The target is a DUF3224 domain-containing protein from Pseudomonadota.

Target sequence: MQAKGTFDVQLPVHSVAPGTEAAQLSRKAIHKTFQGDLVANSLGEMLASLSTIPGSAGYVAMERVEGNLAGRPGSFVLMHFGIMDRGQRTLTIQVVPDSGTGELEGLSGTMEIDIRDGQHFYLFNYQLMPTR

Starting minibinder sequence: DEEEEEEEEEFREVQGELVYYAIEPGYNEYLDRLLKKYYNKFKDTRYGERIYELWQVLRRAYRRRR

Co-folded model of the target and the binder:
Amino acid sequence: MQAKGTFDVQLPVHSVAPGTEAAQLSRKAIHKTFQGDLVANSLGEMLASLSTIPGSAGYVAMERVEGNLAGRPGSFVLMHFGIMDRGQRTLTIQVVPDSGTGELEGLSGTMEIDIRDGQHFYLFNYQLMPTR
Amino acid sequence: DEEEEEEEEEFREVQGELVYYAIEPGYNEYLDRLLKKYYNKFKDTRYGERIYELWQVLRRAYRRRR
Repeated sequence: MQAKGTFDVQLPVHSVAPGTEAAQLSRKAIHKTFQGDLVANSLGEMLASLSTIPGSAGYVAMERVEGNLAGRPGSFVLMHFGIMDRGQRTLTIQVVPDSGTGELEGLSGTMEIDIRDGQHFYLFNYQLMPTR
Repeated sequence: DEEEEEEEEEFREVQGELVYYAIEPGYNEYLDRLLKKYYNKFKDTRYGERIYELWQVLRRAYRRRR
């Protein structure tokens, strides 16, 4: 199944955990609003590191999405694993196993992000598996 | 010193935003404007060169994909 649409994202300032400042990581909150086939809001957090070699970086994130997916109300969690390796990017965004609630119970999938004319687009490839 | 610590903290806040946009959607017009904005903010600090070099690497990588 595929869900398509747009989203807006904000990354409010957030301090790293007390006692971890020497690690020189960056922390942000994530606030998204999704439009289209997914009508939802999400809240989450990210941690990021920018290496001294230009174009090398990484981030991880988790965000809880709550709303309506193709007419199905519920919630689920997306996890991000992103790498930039001297300018070459790799990004995985996928549903955390068994994080679906309500009519989204048994949800699995991956999300792809694109940007066109300053607007964020998502393509969510998903399945609804019977719970065991 | 206190001035260096403030610069480092300010850069760390910007760093997360830059990494996120460089990876999640990838290089685009929005990120280009953001990199220009932060380069101008930090150009008189030791972080200006880092932002500039990141910016150029991302532009080259984007051109190769087109």

Every structure and every change in binding described here comes from computation, and none from measurement.

Step 1, p.Asp1Ser, leaves predicted binding about the same. Neither aspartate nor serine at the binder's amino terminus keeps a lasting contact with the target, so the lost charge probably matters little to recognition. The starting design remains the template, the best design so far, on which the next swap is made and against which it is judged.

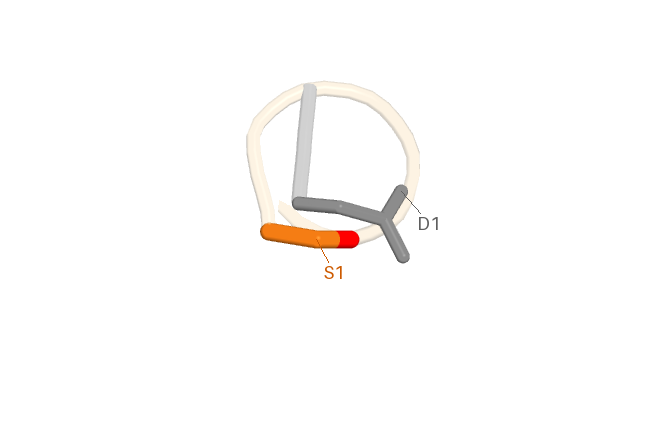
The binder's p.Asp1Ser swap, with the old side chain gray and the new one orange; target residues, blue in close-ups, are too distant to appear here. In every panel, a dashed line is a polar contact in that particular model; the discussion ignores those that don't recur across predictions.

Step 2, p.Pro25Met, is predicted to be tolerated, without a gain. In the binder's first helix, Pro25 rests against target Ile115. The longer, flexible methionine keeps that contact and also reaches target His120, but touching more of the surface brings no evident benefit. The template keeps its proline.

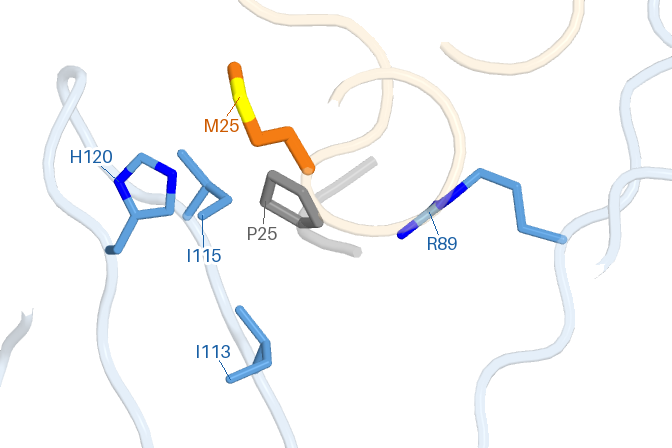
The p.Pro25Met swap beside target Arg89, Ile113, Ile115 and His120.

Step 3, p.Gly26Thr + p.Arg50Leu + p.Val57Glu, ranks worse. In the template, loop residue Gly26 grazes target Arg89, while on the third helix Arg50 hydrogen-bonds to the backbone of target Leu50 and Val57 lies against target Pro54 and Gly55. The variant cannot be placed reliably on the target. A leucine side chain cannot donate a hydrogen bond, and glutamate brings charge to a nonpolar contact, so either could contribute to the loss. None of the swaps is kept.

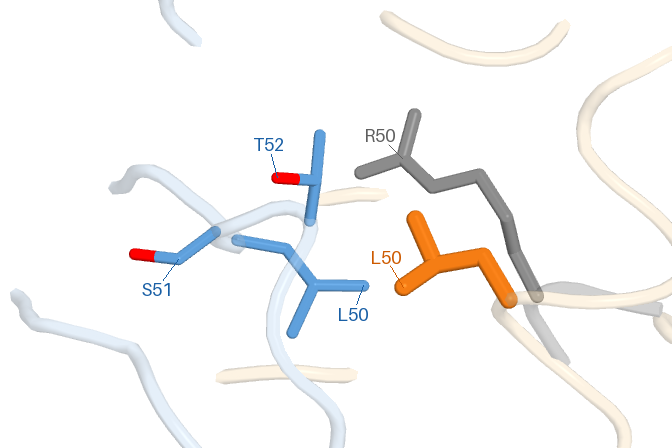
The p.Arg50Leu swap with target Leu50, Ser51 and Thr52.

Step 4, p.Arg12Phe + p.Ala22Phe, is predicted to bind far worse. On the template's first helix, Arg12 lies along target Leu25 and Ser26, with a backbone hydrogen bond to the latter, and Ala22 sits just within reach of target Met84 and Arg89. A phenyl ring may not fit where a methyl group does, but the variant's binding geometry is uncertain and neither swap is tested alone. The template stands.

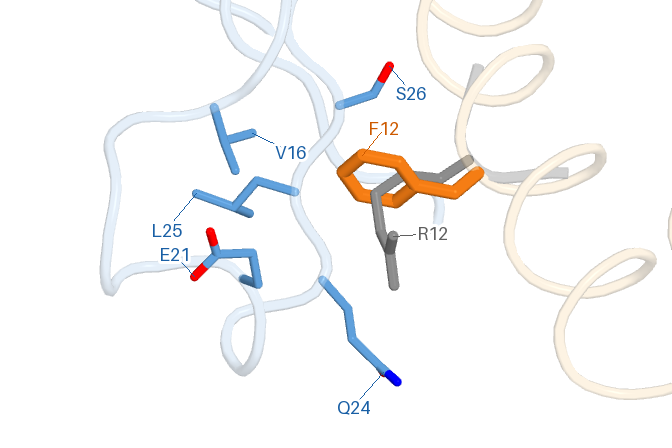
The p.Arg12Phe swap near target Glu21, Gln24, Leu25 and Ser26.

With p.Tyr20Phe + p.Ala22Val + p.Glu24Asp in step 5, predicted binding is weaker. The template's Tyr20 nestles among target Val9, Leu11, Met46 and Tyr59 and hydrogen-bonds to target Lys32, which also forms a salt bridge with binder Glu24. Removing the hydroxyl and shortening the acid could undo both links to that lysine, and valine adds a branch at binder position 22. No dependable model of the complex is available to check this, and the swaps are dropped.

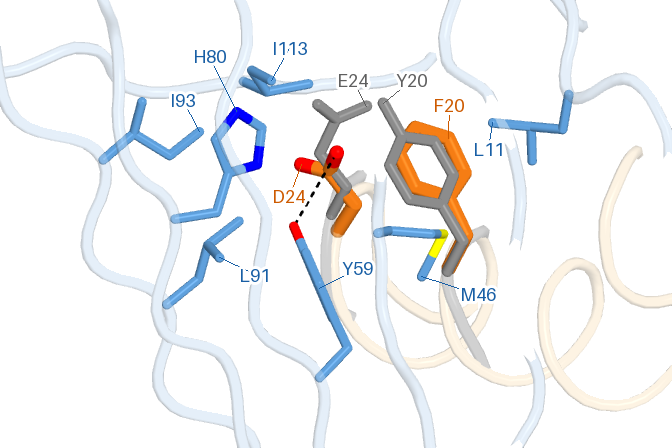
The p.Tyr20Phe and p.Glu24Asp swaps among target Leu11, Met46, Tyr59, Leu91 and Ile113.

Step 6, p.Ile23Arg + p.Glu53Phe, is predicted to be severely damaging. The template's Ile23 fills a largely nonpolar site formed by target Gly58, Tyr59, Gly82, Ile83, Met84 and Leu91, whereas its third-helix Glu53 touches only target Pro54. Forcing a long, charged arginine into that site is the likelier cause, although the swaps come together and yield no trustworthy bound structure. Both are discarded.

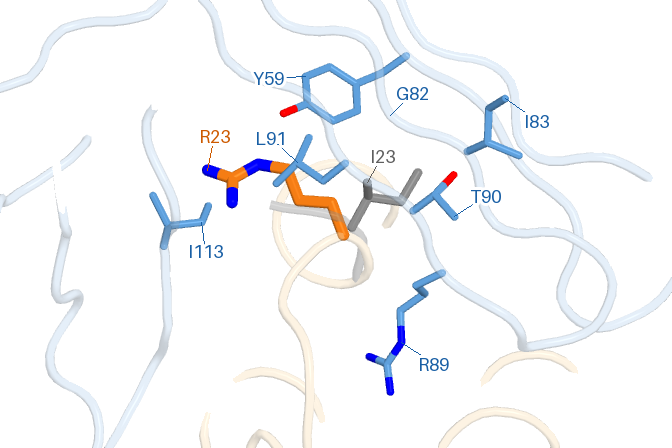
The p.Ile23Arg swap with target Tyr59, Gly82, Ile83, Arg89 and Leu91.

Step 7, p.Arg12Glu + p.Tyr20Glu + p.Glu24Asp, ranks far worse. The binder's first helix reverses a charge beside target Leu25 and Ser26, shortens the acid that pairs with target Lys32, and loses the ring that covers target Val9, Leu11, Met46 and Tyr59. A carboxylate is a poor match for that hydrophobic patch and plausibly explains much of the loss, though the new contacts cannot be modelled with confidence. The template is unchanged.

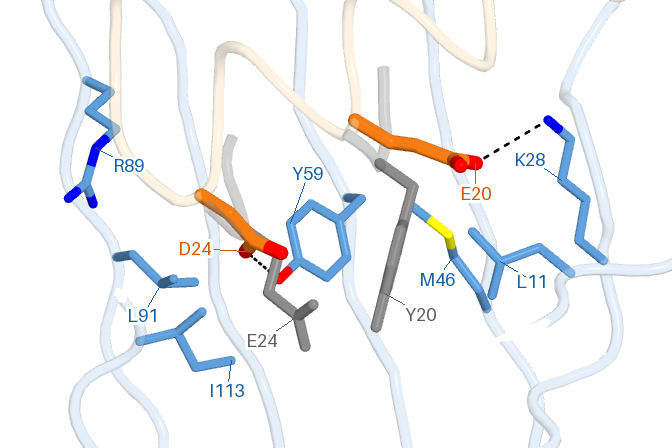
The p.Tyr20Glu and p.Glu24Asp swaps near target Leu11, Lys28, Met46, Tyr59 and Arg89.

Step 8, p.Arg12Tyr + p.Gln15Tyr + p.Asn28Phe, ranks about level with the template. Binder Tyr12 hydrogen-bonds to target Gln24. Where binder Gln15 bonds to target Ser26 and touches Leu50, its tyrosine replacement spreads over a wider area and bonds to the target backbone at Gln24, Ser26 and Ala48. In the binder's loop, Phe28 gives up the asparagine's contact with target Ile115. Gains and losses may cancel, and the set is not adopted.

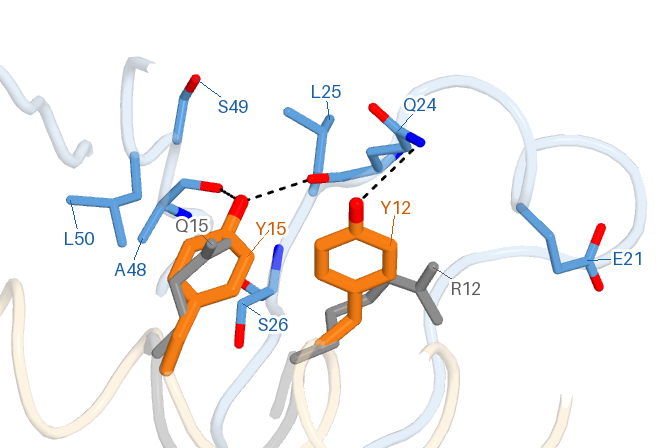
The p.Arg12Tyr and p.Gln15Tyr swaps alongside target Gln24, Leu25, Ser26, Ala48 and Leu50.

Step 9, p.Glu13Asp + p.Pro25Gly, is predicted to bind better. Binder Glu13 touches target Val13 and has a backbone hydrogen bond with target Lys28; the shorter Asp13 instead forms a salt bridge with that lysine. Binder Gly25 only brushes target Arg89 and Ile115, while binder Ala22 and Ile23 gain contact with target Met84 and Ala57, respectively. The charge pair may help, as may a freer backbone at the end of the first helix, but their effects cannot be separated. Both swaps enter the template.

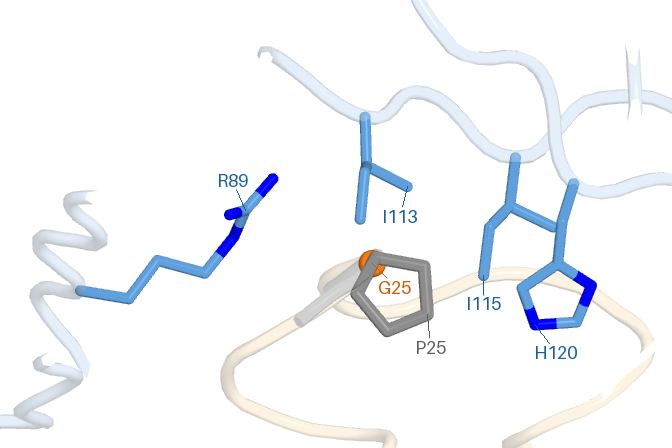
The p.Pro25Gly swap with target Arg89, Ile113, Ile115 and His120.

Step 10, p.Glu8Arg + p.Arg12Leu + p.Ala61Glu, is predicted to be advantageous. Binder position 8 trades a hydrogen bond to target Gln24 for a glancing approach to target Glu21 and Gln24. Binder Leu12 preserves the arginine's contact with Gln24 and its backbone bond to target Ser26, and third-helix Glu61 meets target Gly87 just as alanine does. These contacts do not explain the gain, though a positive charge near target Glu21 could be favorable. All three swaps are carried forward.

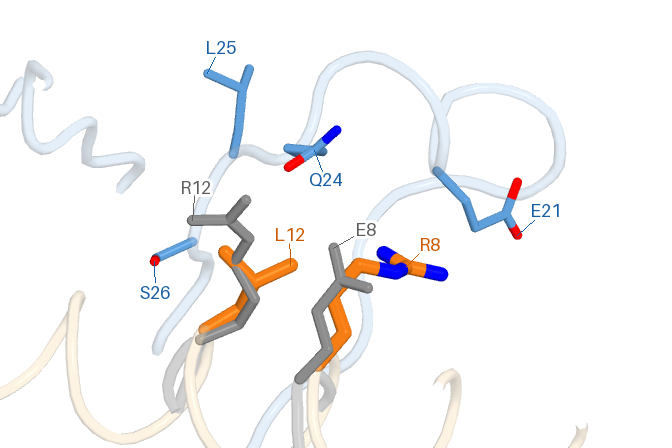
The p.Glu8Arg and p.Arg12Leu swaps beside target Glu21, Gln24, Leu25 and Ser26.

After p.Leu54Lys in step 11, predicted binding is far weaker. Leu54, on the binder's third helix, only skims target Gly55 and Met84. Lysine reaches target Leu50, and its backbone bonds to that of Gly55, but its neighbors lose their grip: Arg50 no longer bonds to the backbone of target Leu50, Glu53 leaves target Pro54, and Val57 leaves target Gly55. The leucine probably helps seat the helix in a way that a charged residue cannot, and it stays in the template.

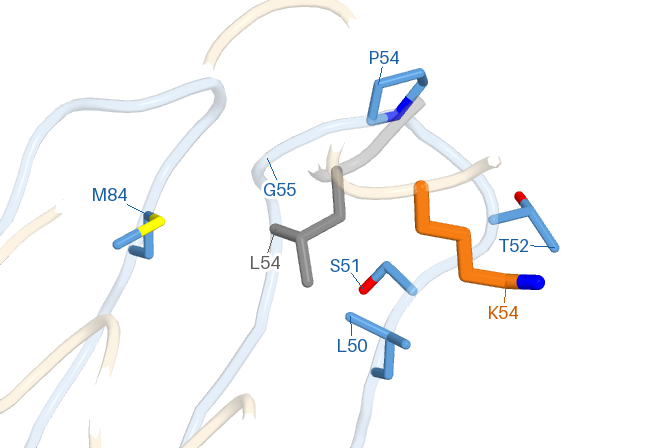
The p.Leu54Lys swap among target Leu50, Pro54, Gly55 and Met84.

Step 12, p.Glu49Arg, makes no appreciable difference to predicted binding. This third-helix position has no persistent partner on the target with either residue, which is presumably why even a charge reversal is accommodated. The template retains Glu49.

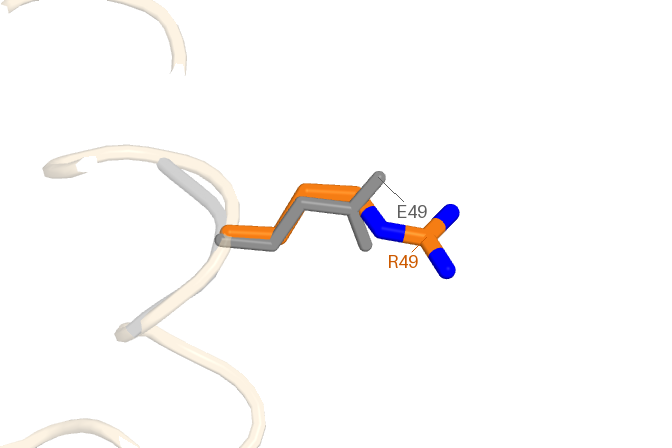
The p.Glu49Arg swap, with no target residue near enough to be drawn.

Step 13, p.Glu61Trp, is predicted to be tolerated but no better. Tryptophan keeps the glutamate's contact with target Gly87, extends to Gln88 and hydrogen-bonds to the backbone of Arg86 in the same target loop. Extra contact with this loop appears to be worth little, and the binder's Glu61 is retained.

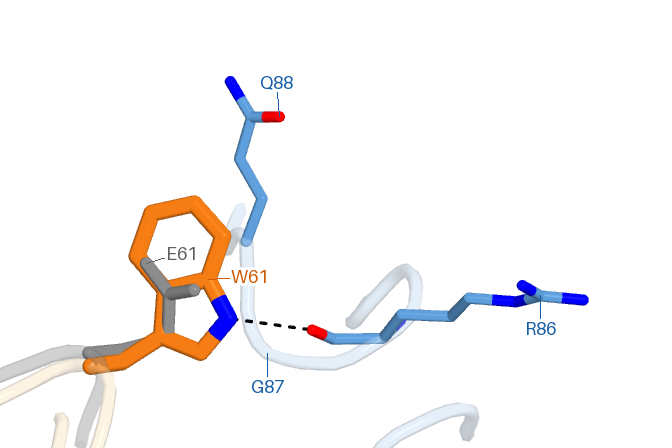
The p.Glu61Trp swap next to target Arg86, Gly87 and Gln88.

With p.Gln15Ala in step 14, predicted binding is stronger. Alanine gives up the glutamine's hydrogen bond to target Ser26 but still touches target Leu50, and binder Arg50 gains a contact with target Thr52. Alanine favors a helix and has no flexible polar group to immobilize and strip of water, which may outweigh the lost bond. Simple crowding is a less convincing explanation, since tyrosine fits here in step 8. Ala15 joins the template.

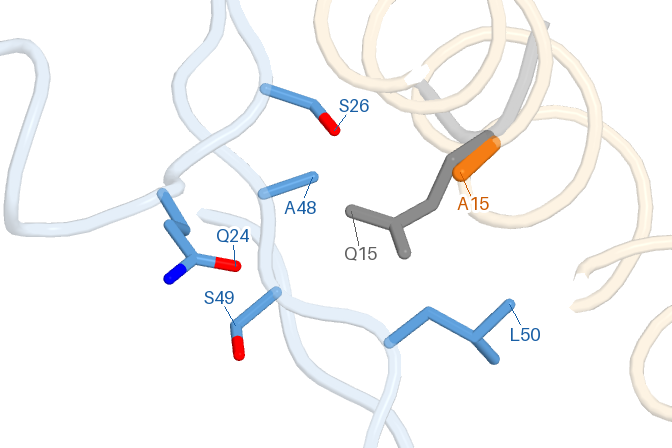
The p.Gln15Ala swap with target Gln24, Ser26, Ala48, Ser49 and Leu50.

Step 15, p.Glu17Phe + p.Glu61Phe, is predicted to bind worse. On the first helix, Phe17 leans on target Leu11 as glutamate does, and binder Phe61 adds target Gln88 to its contact with Gly87. Elsewhere, binder Glu24 loses a hydrogen bond to target His120 and binder Val57 parts from target Gly55, suggesting a shift in seating. The tolerance of tryptophan at position 61 casts some suspicion on Phe17, without establishing it as the cause. Neither swap is kept.

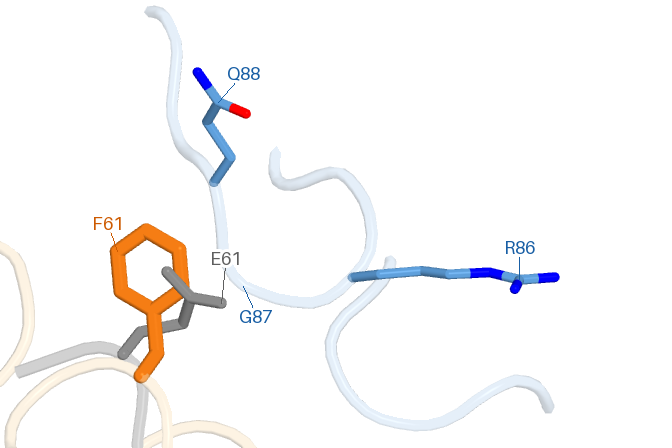
The p.Glu61Phe swap beside target Arg86, Gly87 and Gln88.

Step 16, p.Ile23Leu + p.Arg50Lys + p.Val57Leu, ranks worse. Binder Leu23 occupies the isoleucine's site but loses target Ala57 and Leu91 while leaning on target Arg89. Binder Lys50 keeps neither the arginine's hydrogen bonds to the backbone of target Leu50 and Ser51 nor its contact with Thr52. Binder Leu57 holds target Pro54 and Gly55 and adds Arg86. Isoleucine's branching and arginine's forked hydrogen-bond donor may both matter beyond hydrophobicity and charge, though neither is isolated here. The template stays as it is.

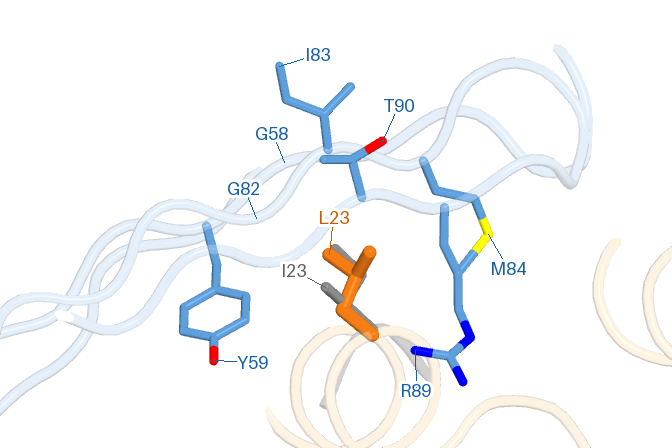
The p.Ile23Leu swap among target Gly58, Tyr59, Gly82, Ile83, Met84 and Arg89.

Step 17, p.Val19Ile, ranks about the same. Val19, on the binder's first helix, sits against target Ala48, Leu50 and Ala57. Isoleucine keeps these partners and adds target Ser49, while binder Ala15 loses target Leu50 and binder Arg50 loses target Thr52. The site seems to accept the extra carbon without rewarding it, and valine is kept.

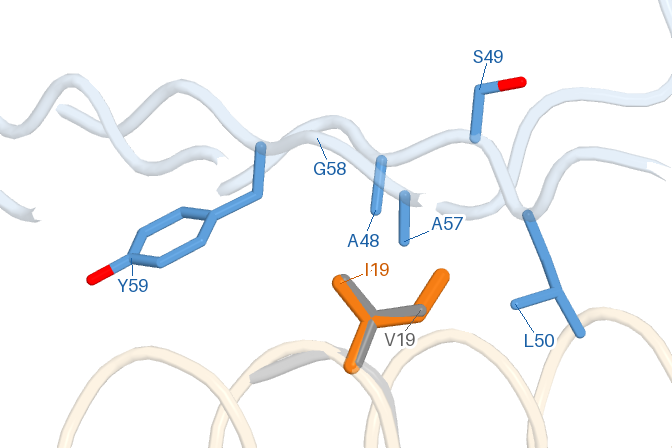
The p.Val19Ile swap with target Ala48, Ser49, Leu50 and Ala57.

The best design overall is the template established in step 14, which carries p.Glu8Arg + p.Arg12Leu + p.Glu13Asp + p.Gln15Ala + p.Pro25Gly + p.Ala61Glu. It is predicted to bind far better than the starting design, and its interface is modelled with confidence.

Final minibinder sequence: DEEEEEEREEFLDVAGELVYYAIEGGYNEYLDRLLKKYYNKFKDTRYGERIYELWQVLRREYRRRR

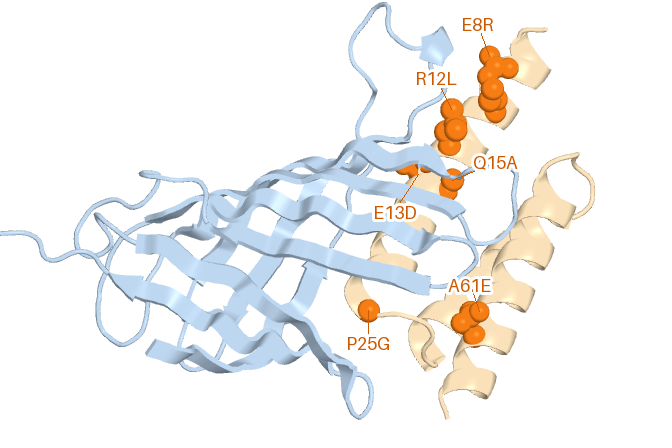
The whole final complex, with the target pale blue, the binder pale orange and the side chains that differ from the start as orange spheres.

The predictions favor a binder whose first helix lays nonpolar side chains across the target's strands. Valine or isoleucine suits binder position 19, against target Ala48, Leu50 and Ala57. Tyrosines at 20 and 21 cover target Val9 and Leu11, and isoleucine at 23 fills the site around target Tyr59, Met84 and Leu91. Acids flank this core, with binder Asp13 paired to target Lys28 and binder Glu24 to target Lys32. Alanine is preferred to glutamine at binder position 15, the only gain traced to a single swap; Arg8, Leu12, Asp13, Gly25 and Glu61 are favored only as members of their groups.

On the third helix, the models favor arginine at 50 to bond with the target backbone, valine at 57 against target Pro54 and Gly55, and leucine at 54 despite its slight direct contact. Lysine at 54 is the clearest thing to avoid. Combined swaps also warn against charge at binder positions 20, 23 and 57, bulk at 22, phenylalanine at 17, and seemingly conservative replacements at 20, 23, 24 and 50. Larger side chains at 25 and 61 reach more of the target without improving predicted binding.